The target was a bacterial polymerase nucleotidyl transferase domain-containing protein.

Target sequence: MYKLCRVDIEQSGKIYEQLRELANLLKSEHKVNKVYLYGSFARGDFNEGSDIDLIIVGEFQGKMPQRIKKIFDLTSLPVEPLVYTEAEFEQMKQRPFLKQVLATAKEL

Starting nanobody, numbered sequentially along the chain: EVQLVESGGGLVQPGGSLRLSCTTSTSSFFVMSMGWYRQAPGKQRELVASISLRGFTNYADSMKGRFTISRDNARNTVFLEMNNLTTEDTAVYYCNARAYGPAGYFEEYWGQGTQVTVSS

Predicted structure:
């Protein structure tokens, strides 16, 4: 269950609080070990059209699309999550995309 | 291998319109976001527009109101409608995609580019 909402720039502090709440829920109830914020929200230069870029690491079954759907069911925020198992994350850290984004990511 | 196949570029007069399209060469990729960048001679590549899997769009300030990005998720295809073109829009336009591939890697992919030339 989710309803997509565009970012309200004038309430950016509320959005970060909501992201922290989502990360806490994921860790406490969904076997998530780590949640990283990257992209414009990590840098602070987002706008109303921006997605909220997340990397989620934990215990997951199935393929990436099914894992992403589970995240969409938990939040109305305009997140674009990548959802890895710990083993996958350790392997993917060596790839160009994750090397670049993890350099400036913020752990939630 | 993964290829982004671009089409729709060409020569157009000022005030004219073009529609660019870009499709992945295979349906085995899970495509999260897609977008268009451009590079004019002697300038840096710049974002034109991007669109997320859920349909959120982001436009560079200078393109607002003239360009429209859209996507067809079933065909992994992104479109750029360009209206009221001026000579300042002359550039090579590159398709971009961030996707999860068959090897399990999430990577960023670029097309070879399509030339858009606005000249009277």
């Amino acid at each position: 269950m989710y309803k997509l909402c565009r970012v309200d720039i004038e309430q950016s502090g509320k959005i970060y609080e909501q992201l922290r709440e989502l990360a806490n829920l994921l860790k406490s109830e969904h076997k998530v070990n780590k949640v990283y914020l990257y992209g414009s929200f990590a840098r602070g230069d987002f706008n109303e059209g921006s997605d909220i870029d997340l990397i989620i690491v934990g215990e997951f079954q199935g393929k990436m699309p099914q894992r992403i759907k589970k995240i969409f069911d938990l939040t109305s925020l305009p997140v674009e999550p990548l959802v890895y198992t710990e083993a996958e994350f350790e392997q993917m850290k060596q790839r160009p995309f994750l090397k670049q984004v993890l350099a400036t990511a913020k752990e939630l | 291998e993964v290829q982004l196949v671009e089409s729709g570029g060409g020569l157009v007069q000022p005030g004219g319109s073009l529609r660019l399209s870009c499709t992945t060469s295979t349906s085995s990729f899970f495509v999260m976001s897609m977008g268009w960048y451009r590079q004019a001679p002697g300038k840096q590549r710049e974002l034109v527009a991007s669109i997320s899997l859920r349909g959120f769009t982001n436009y560079a300030d200078s393109m607002k109101g003239r360009f429209t990005i859209s996507r067809d998720n079933a065909r992994n295809t992104v479109f750029l409608e360009m209206n009221n073109l001026t000579t300042e829009d002359t550039a090579v336009y590159y398709c971009n995609a961030r996707a999860y591939g068959p090897a399990g890697y999430f990577e960023e992919y670029w097309g070879q580019g399509t030339q858009v030339t606005v000249s009277s």

Every structure and effect on binding described here was computed, so each is a plausible estimate rather than a measurement.

## Candidate 1: F30D/S33D

F30D/S33D was predicted to weaken binding greatly relative to the starting design, the first baseline. In CDR1, Phe30 had rested on the target's Pro65 and Ile68, while Ser33 grazed its Glu80. The variant could not be placed reliably. One carboxylate facing a hydrophobic patch and another beside an acid were both plausible liabilities.

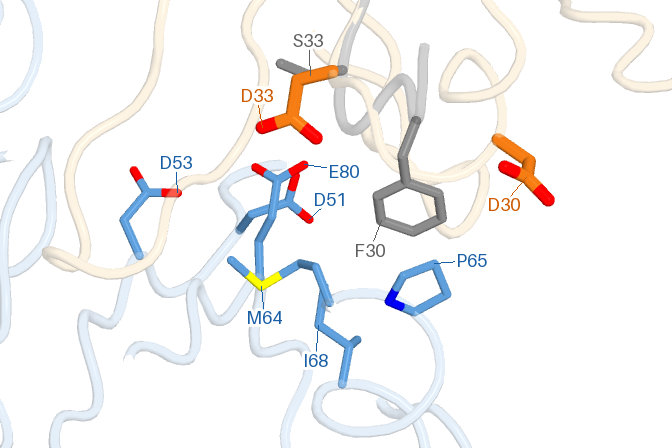
F30D/S33D overlaid on the baseline pose near target Pro65, Ile68 and Glu80, with old side chains gray, new ones orange and target residues blue. These views use one predicted model apiece and draw its polar contacts as dashes; only those that persist from model to model count as bonds in the text.

## Candidate 2: F30K/M32E

F30K/M32E gave a large predicted loss. Phe30 and Met32 had both leaned on the target's helical Ile68, and Met32 also on its Glu80. No dependable pose emerged, perhaps because charges were costly to bury there.

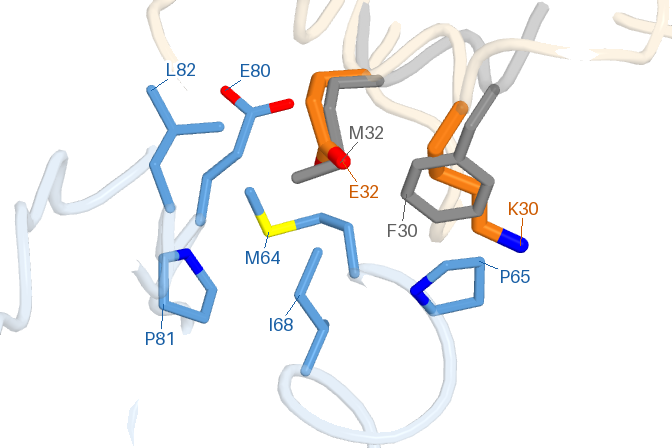
F30K/M32E overlaid on the baseline pose near target Pro65, Ile68 and Glu80.

## Candidate 3: R54E/Y105F

R54E/Y105F was expected to hurt. Arg54 in CDR2 had lain against target Leu4 and Phe72 and hydrogen-bonded to the Leu77 backbone, while Tyr105 in CDR3 met target Met92 and Arg95. Glutamate cannot donate that bond, though with the pose uncertain, the missing tyrosine hydroxyl could also have mattered.

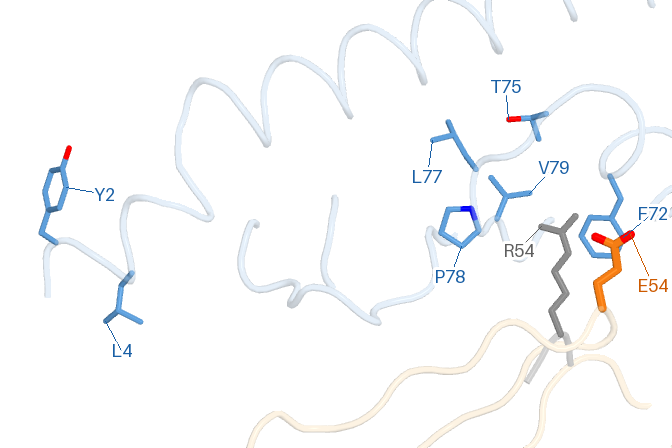
R54E beside target Leu4, Phe72 and Leu77.

## Candidate 4: R54F/Y105K

With R54F/Y105K, predicted binding fell sharply, and no convincing complex formed. Phenylalanine offered hydrophobic surface but lacked Arg54's hydrogen-bond donors. Lys105 exchanged a ring for a positive charge where the target presented Arg95, a possible repulsion.

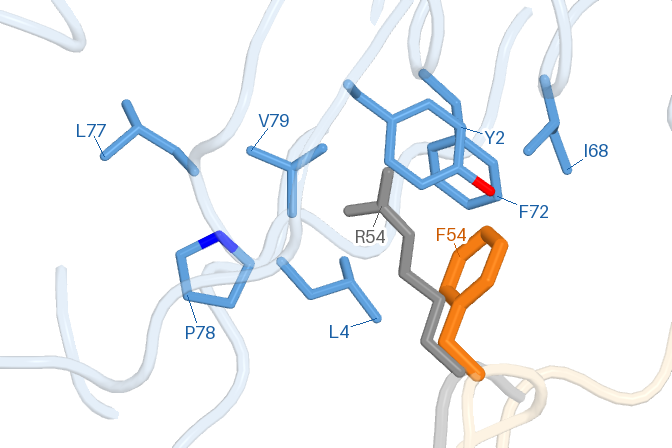
R54F overlaid on the baseline pose near target Leu4, Phe72 and Leu77.

## Candidate 5: R54M/Y100R

R54M/Y100R was a predicted loss. Methionine resembled Arg54's aliphatic stem without its polar tip, and arginine brought charge to where CDR3's Tyr100 had covered target Met64. The binding mode was unresolved, and either edit could have been responsible.

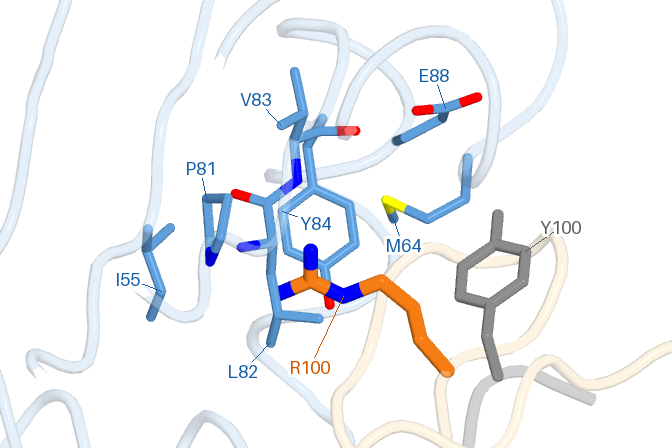
Y100R overlaid on the baseline pose near target Met64 and Leu82.

## Candidate 6: S33T/A99L

S33T/A99L was predicted to weaken binding. Ser33 had only brushed target Glu80, and Ala99 in CDR3 had no consistent partner. The variant's placement was unreliable, and the old contacts did not explain the loss.

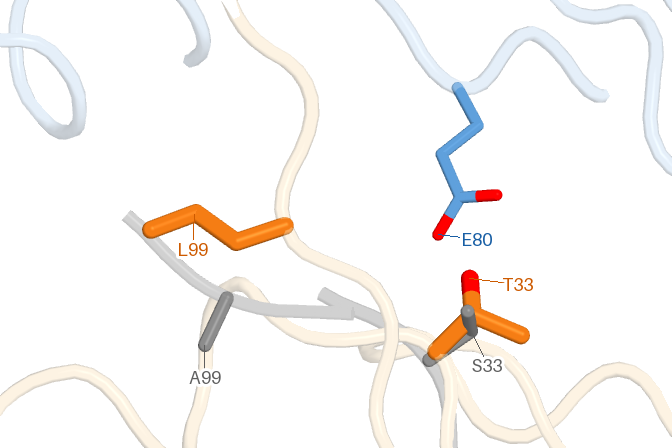
S33T/A99L overlaid on the baseline pose near target Glu80.

## Candidate 7: Y100H/F106I

Y100H/F106I was expected to hurt binding. Tyr100 had covered target Met64, and Phe106 had sat against target Leu82 and Phe97. Shrinking both CDR3 aromatics may have left too little hydrophobic contact, but there was no trustworthy pose to check.

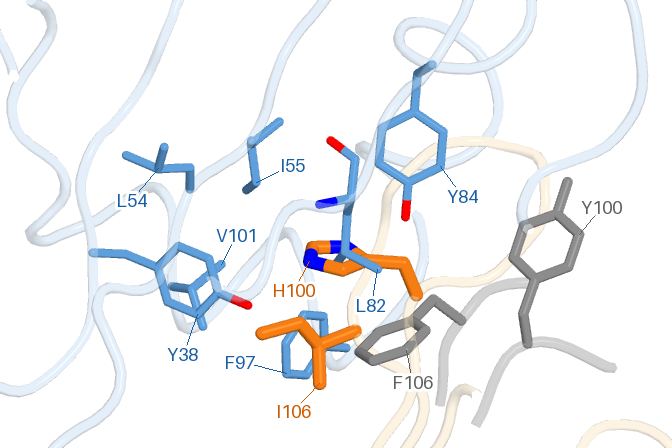
Y100H/F106I overlaid on the baseline pose near target Leu82, Tyr84 and Phe97.

## Candidate 8: S33T/A103P

S33T/A103P brought a steep predicted loss and no settled pose. Neither original residue had made a firm contact. Proline restricts the backbone and removes its amide hydrogen, so it might have distorted CDR3, although S33T had also been part of the previous loss involving this site.

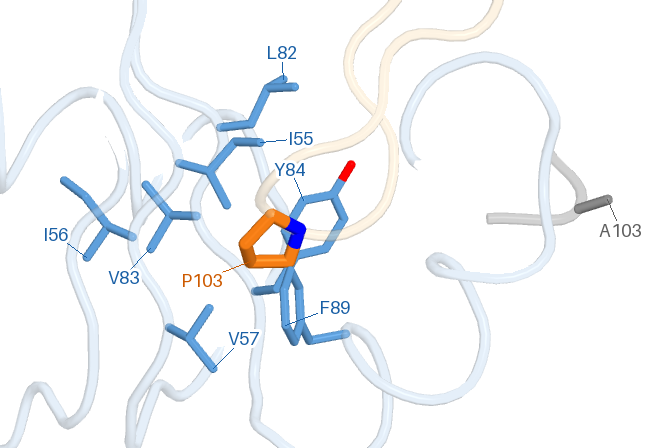
A103P overlaid on the baseline pose near target Leu82, Val83 and Tyr84.

## Candidate 9: M32I/T57Q

M32I/T57Q left predicted binding essentially unchanged and was not kept. Ile32 still touched target Glu80 but no longer reached Ile68. In CDR2, Gln57 made a backbone hydrogen bond to target Arg6, which threonine had only skimmed, and Arg54 gained one to the target's Val79 backbone. These changes may have offset each other.

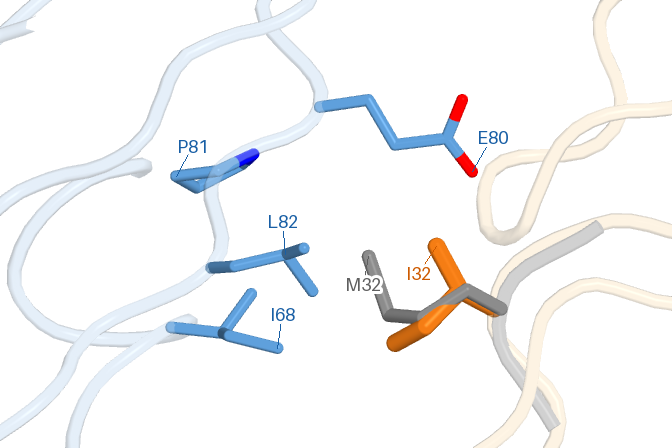
M32I beside target Ile68 and Glu80.

## Candidate 10: S52K/F56V

S52K/F56V was predicted to weaken binding. CDR2's Phe56 had spread across target Leu4, Cys5, Arg6 and Pro78, a surface probably too broad for valine. Lysine, replacing a serine at the edge of target Asp51, might have formed a salt bridge, but no reliable pose supported that.

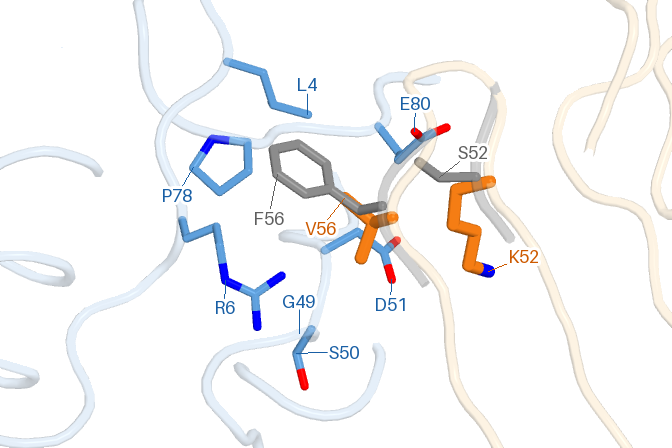
S52K/F56V near target Leu4, Arg6, Asp51 and Pro78.

## Candidate 11: F29S/V31I

F29S/V31I was a predicted gain and became the baseline. Neither CDR1 position touched the target consistently before or after, so the benefit was presumably indirect, perhaps through loop shape. In CDR3, Arg98 lost its salt bridge to target Glu80 and settled against Phe97, whose backbone gained a hydrogen bond with the binder's Glu107.

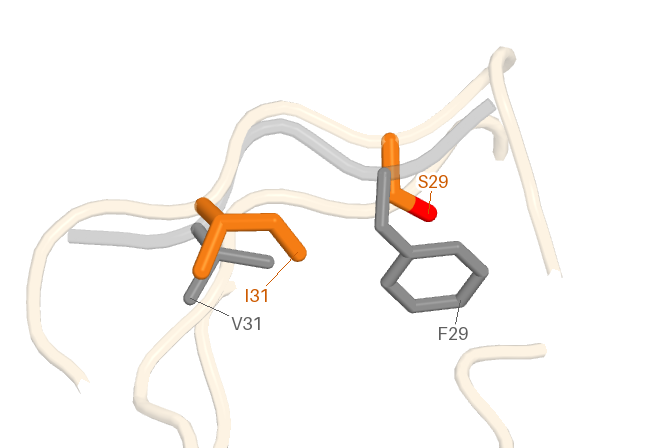
F29S/V31I, with no target residue near enough to be drawn.

## Candidate 12: F106V/E107K

F106V/E107K made no appreciable predicted difference and was set aside. Val106 kept target Leu82 but lost Phe97, and Lys107 gave up glutamate's bonds to target Arg95 and Phe97. Among other rearrangements, Arg98 recovered target Glu80 and Arg54 bonded to the Thr75 backbone, possibly compensating. Glu107's salt bridge thus looked dispensable.

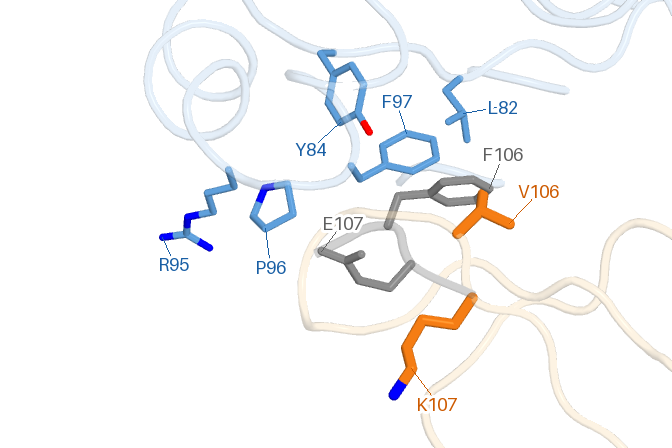
F106V/E107K near target Leu82, Arg95 and Phe97.

## Candidate 13: S33R/F106N

S33R/F106N was predicted to strengthen binding, and both edits were carried forward. Arg33 formed a salt bridge with target Asp51, where serine had offered only a glancing contact with Glu80. Asn106 lost target Phe97 and scarcely reached Leu82.

The pose shifted. Arg98 regained target Glu80, Arg54 bonded to the Thr75 backbone, and Ala103's backbone bonded to Arg95, while Tyr105 and Glu107 let go of that arginine. A long cation suited this acidic region and was the likelier source of the gain, though it was not tested alone.

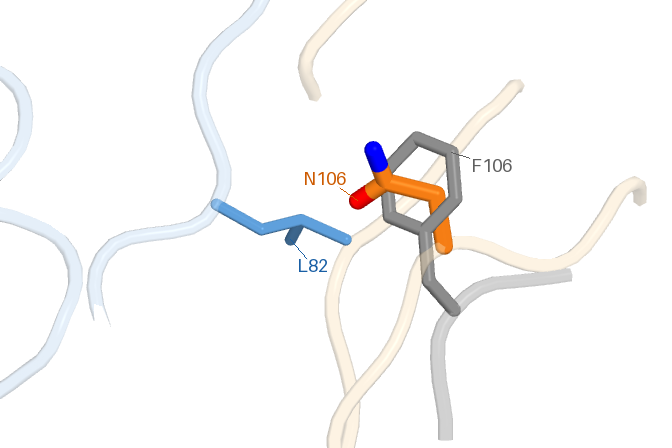
F106N beside target Leu82, with the old binder overlaid on the new pose.

## Candidate 14: T57D/Y105N

T57D/Y105N was expected to hurt badly. Asp57 gained a salt bridge and a backbone hydrogen bond to target Arg6, and Arg33 also paired with target Glu80. Asn105 still touched target Phe97, but Ala103's bond to Arg95 disappeared. The loss of tyrosine's broad ring may have outweighed the added polar contacts, which must pay for shedding water.

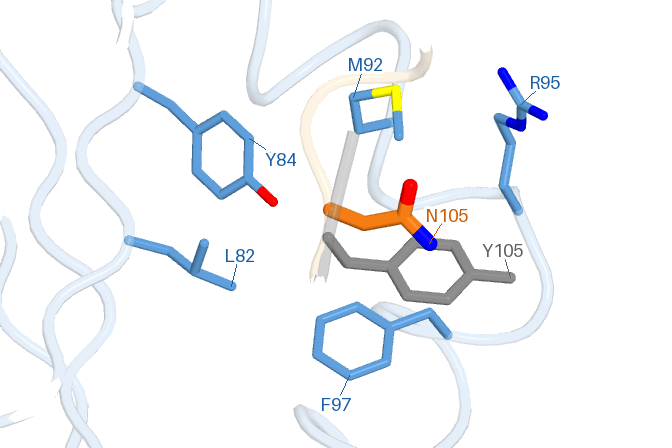
Y105N near target Met92, Arg95 and Phe97.

## Candidate 15: M32G/Y100V

Predicted binding weakened with M32G/Y100V. Glycine abandoned Met32's contacts with target Ile68 and Glu80, and Val100 retained target Leu82 but lost Met64. The links from Arg98 to target Glu80 and from Ala103 to target Arg95 also went, suggesting that the larger side chains had helped seat the loops.

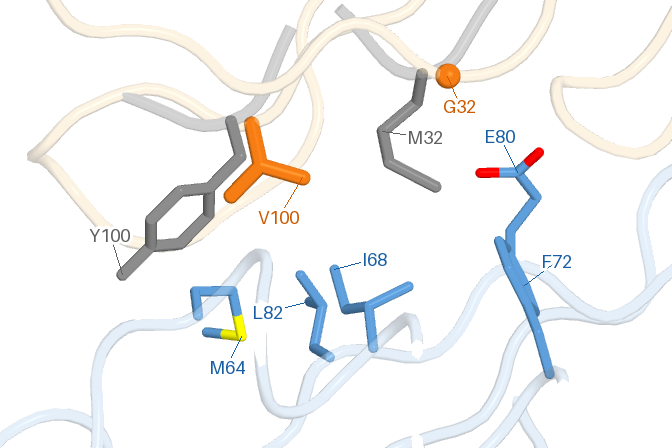
M32G/Y100V near target Met64, Ile68, Glu80 and Leu82.

## Candidate 16: F30I/N106F

F30I/N106F produced a large predicted gain and became the baseline. Ile30 preserved phenylalanine's contacts with target Pro65 and Ile68. The restored Phe106 now nestled against target Ile68, Glu80, Pro81 and Leu82, a different site from its original one by Phe97. Arg54 added a bond to the target's Phe72 backbone, and Phe56 traded target Pro78 for Arg6. Filling the space asparagine had left probably helped most, though Ile30 may have contributed.

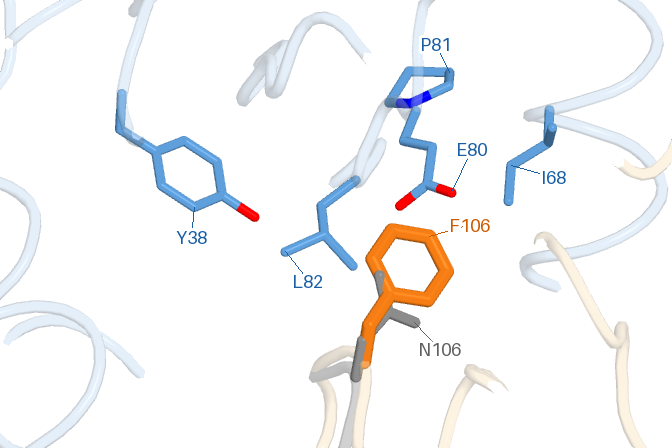
N106F among target Ile68, Glu80, Pro81 and Leu82.

## Candidate 17: R54P/T57N

R54P/T57N was a predicted loss. Pro54 lay against target Leu4 and Phe72 but could not replace arginine's hydrogen bonds to the backbones of Phe72, Thr75 and Leu77. Asn57 lost the backbone bond to target Arg6 that threonine had by then acquired. The binder's Leu53 picked up target Phe72 while Met32 lost Ile68. Hydrophobic contact apparently could not make up for the missing bonds.

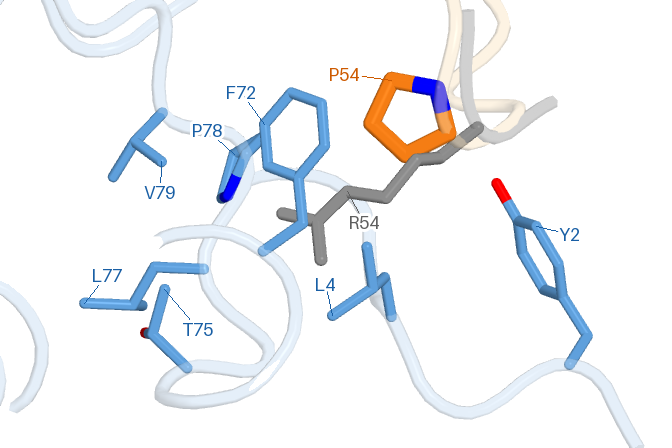
R54P near target Leu4, Phe72, Thr75 and Leu77.

## Candidate 18: R33Y/R54M

R33Y/R54M was predicted to weaken binding severely, leaving no credible pose. Tyrosine could not form Arg33's salt bridge to target Asp51, nor could methionine supply Arg54's bonds to the target backbone. Removing both polar anchors probably unseated the nanobody.

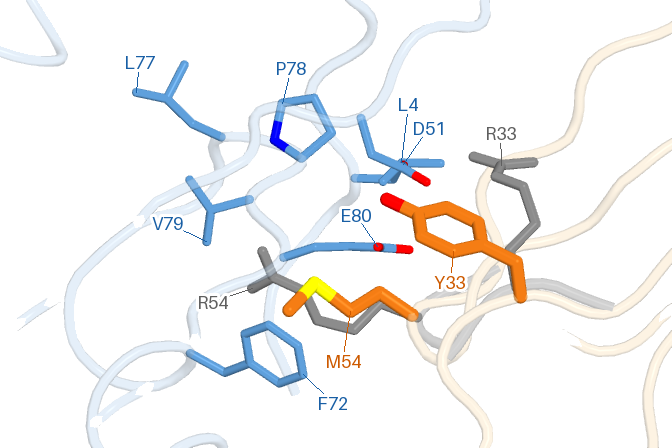
R33Y/R54M overlaid on the baseline pose near target Asp51, Phe72 and Leu77.

## The final design

The best design was candidate 16, carrying F29S/F30I/V31I/S33R, with position 106 back to phenylalanine. Its interface was confidently modelled, and it was predicted to bind far better than the start.

Final sequence: EVQLVESGGGLVQPGGSLRLSCTTSTSSSIIMRMGWYRQAPGKQRELVASISLRGFTNYADSMKGRFTISRDNARNTVFLEMNNLTTEDTAVYYCNARAYGPAGYFEEYWGQGTQVTVSS

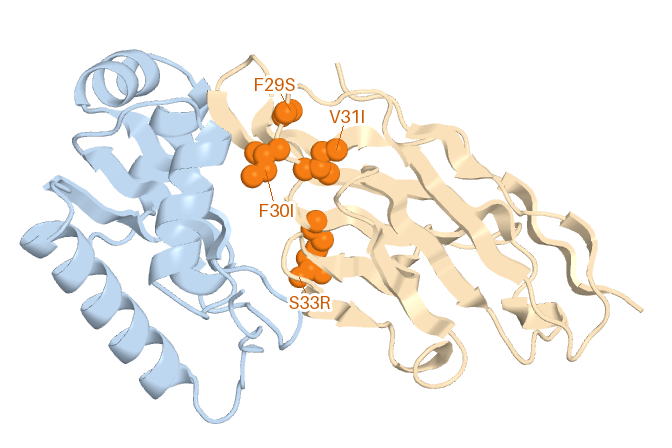
The final complex, with the target pale blue, the binder pale orange and side chains differing from the start as orange spheres.

## What the target wanted

The predictions favored arginine at binder positions 33 and 98, pairing with target Asp51 and Glu80, and at 54, bonding to the target backbone at Phe72, Thr75 and Leu77. Every candidate that replaced Arg54 fared worse, although each carried a second edit.

They also favored hydrophobic cover: Ile30 and Met32 around target Ile68, Phe56 on Leu4 and Arg6, Tyr100 on Met64 and Leu82, Tyr105 on Phe97, and Phe106 between Ile68 and Leu82. Position 106 tolerated smaller residues in some pairings, but the best design had the ring. Ser29 and Ile31 seemed to help together without touching the target.

The changes to avoid, on these predictions, were charges at binder positions 30 and 32, an acid at 33, loss of the Arg33 or Arg54 anchors, and smaller side chains at 56, 100 or 105. An extra salt bridge at 57 was no guarantee of a predicted gain.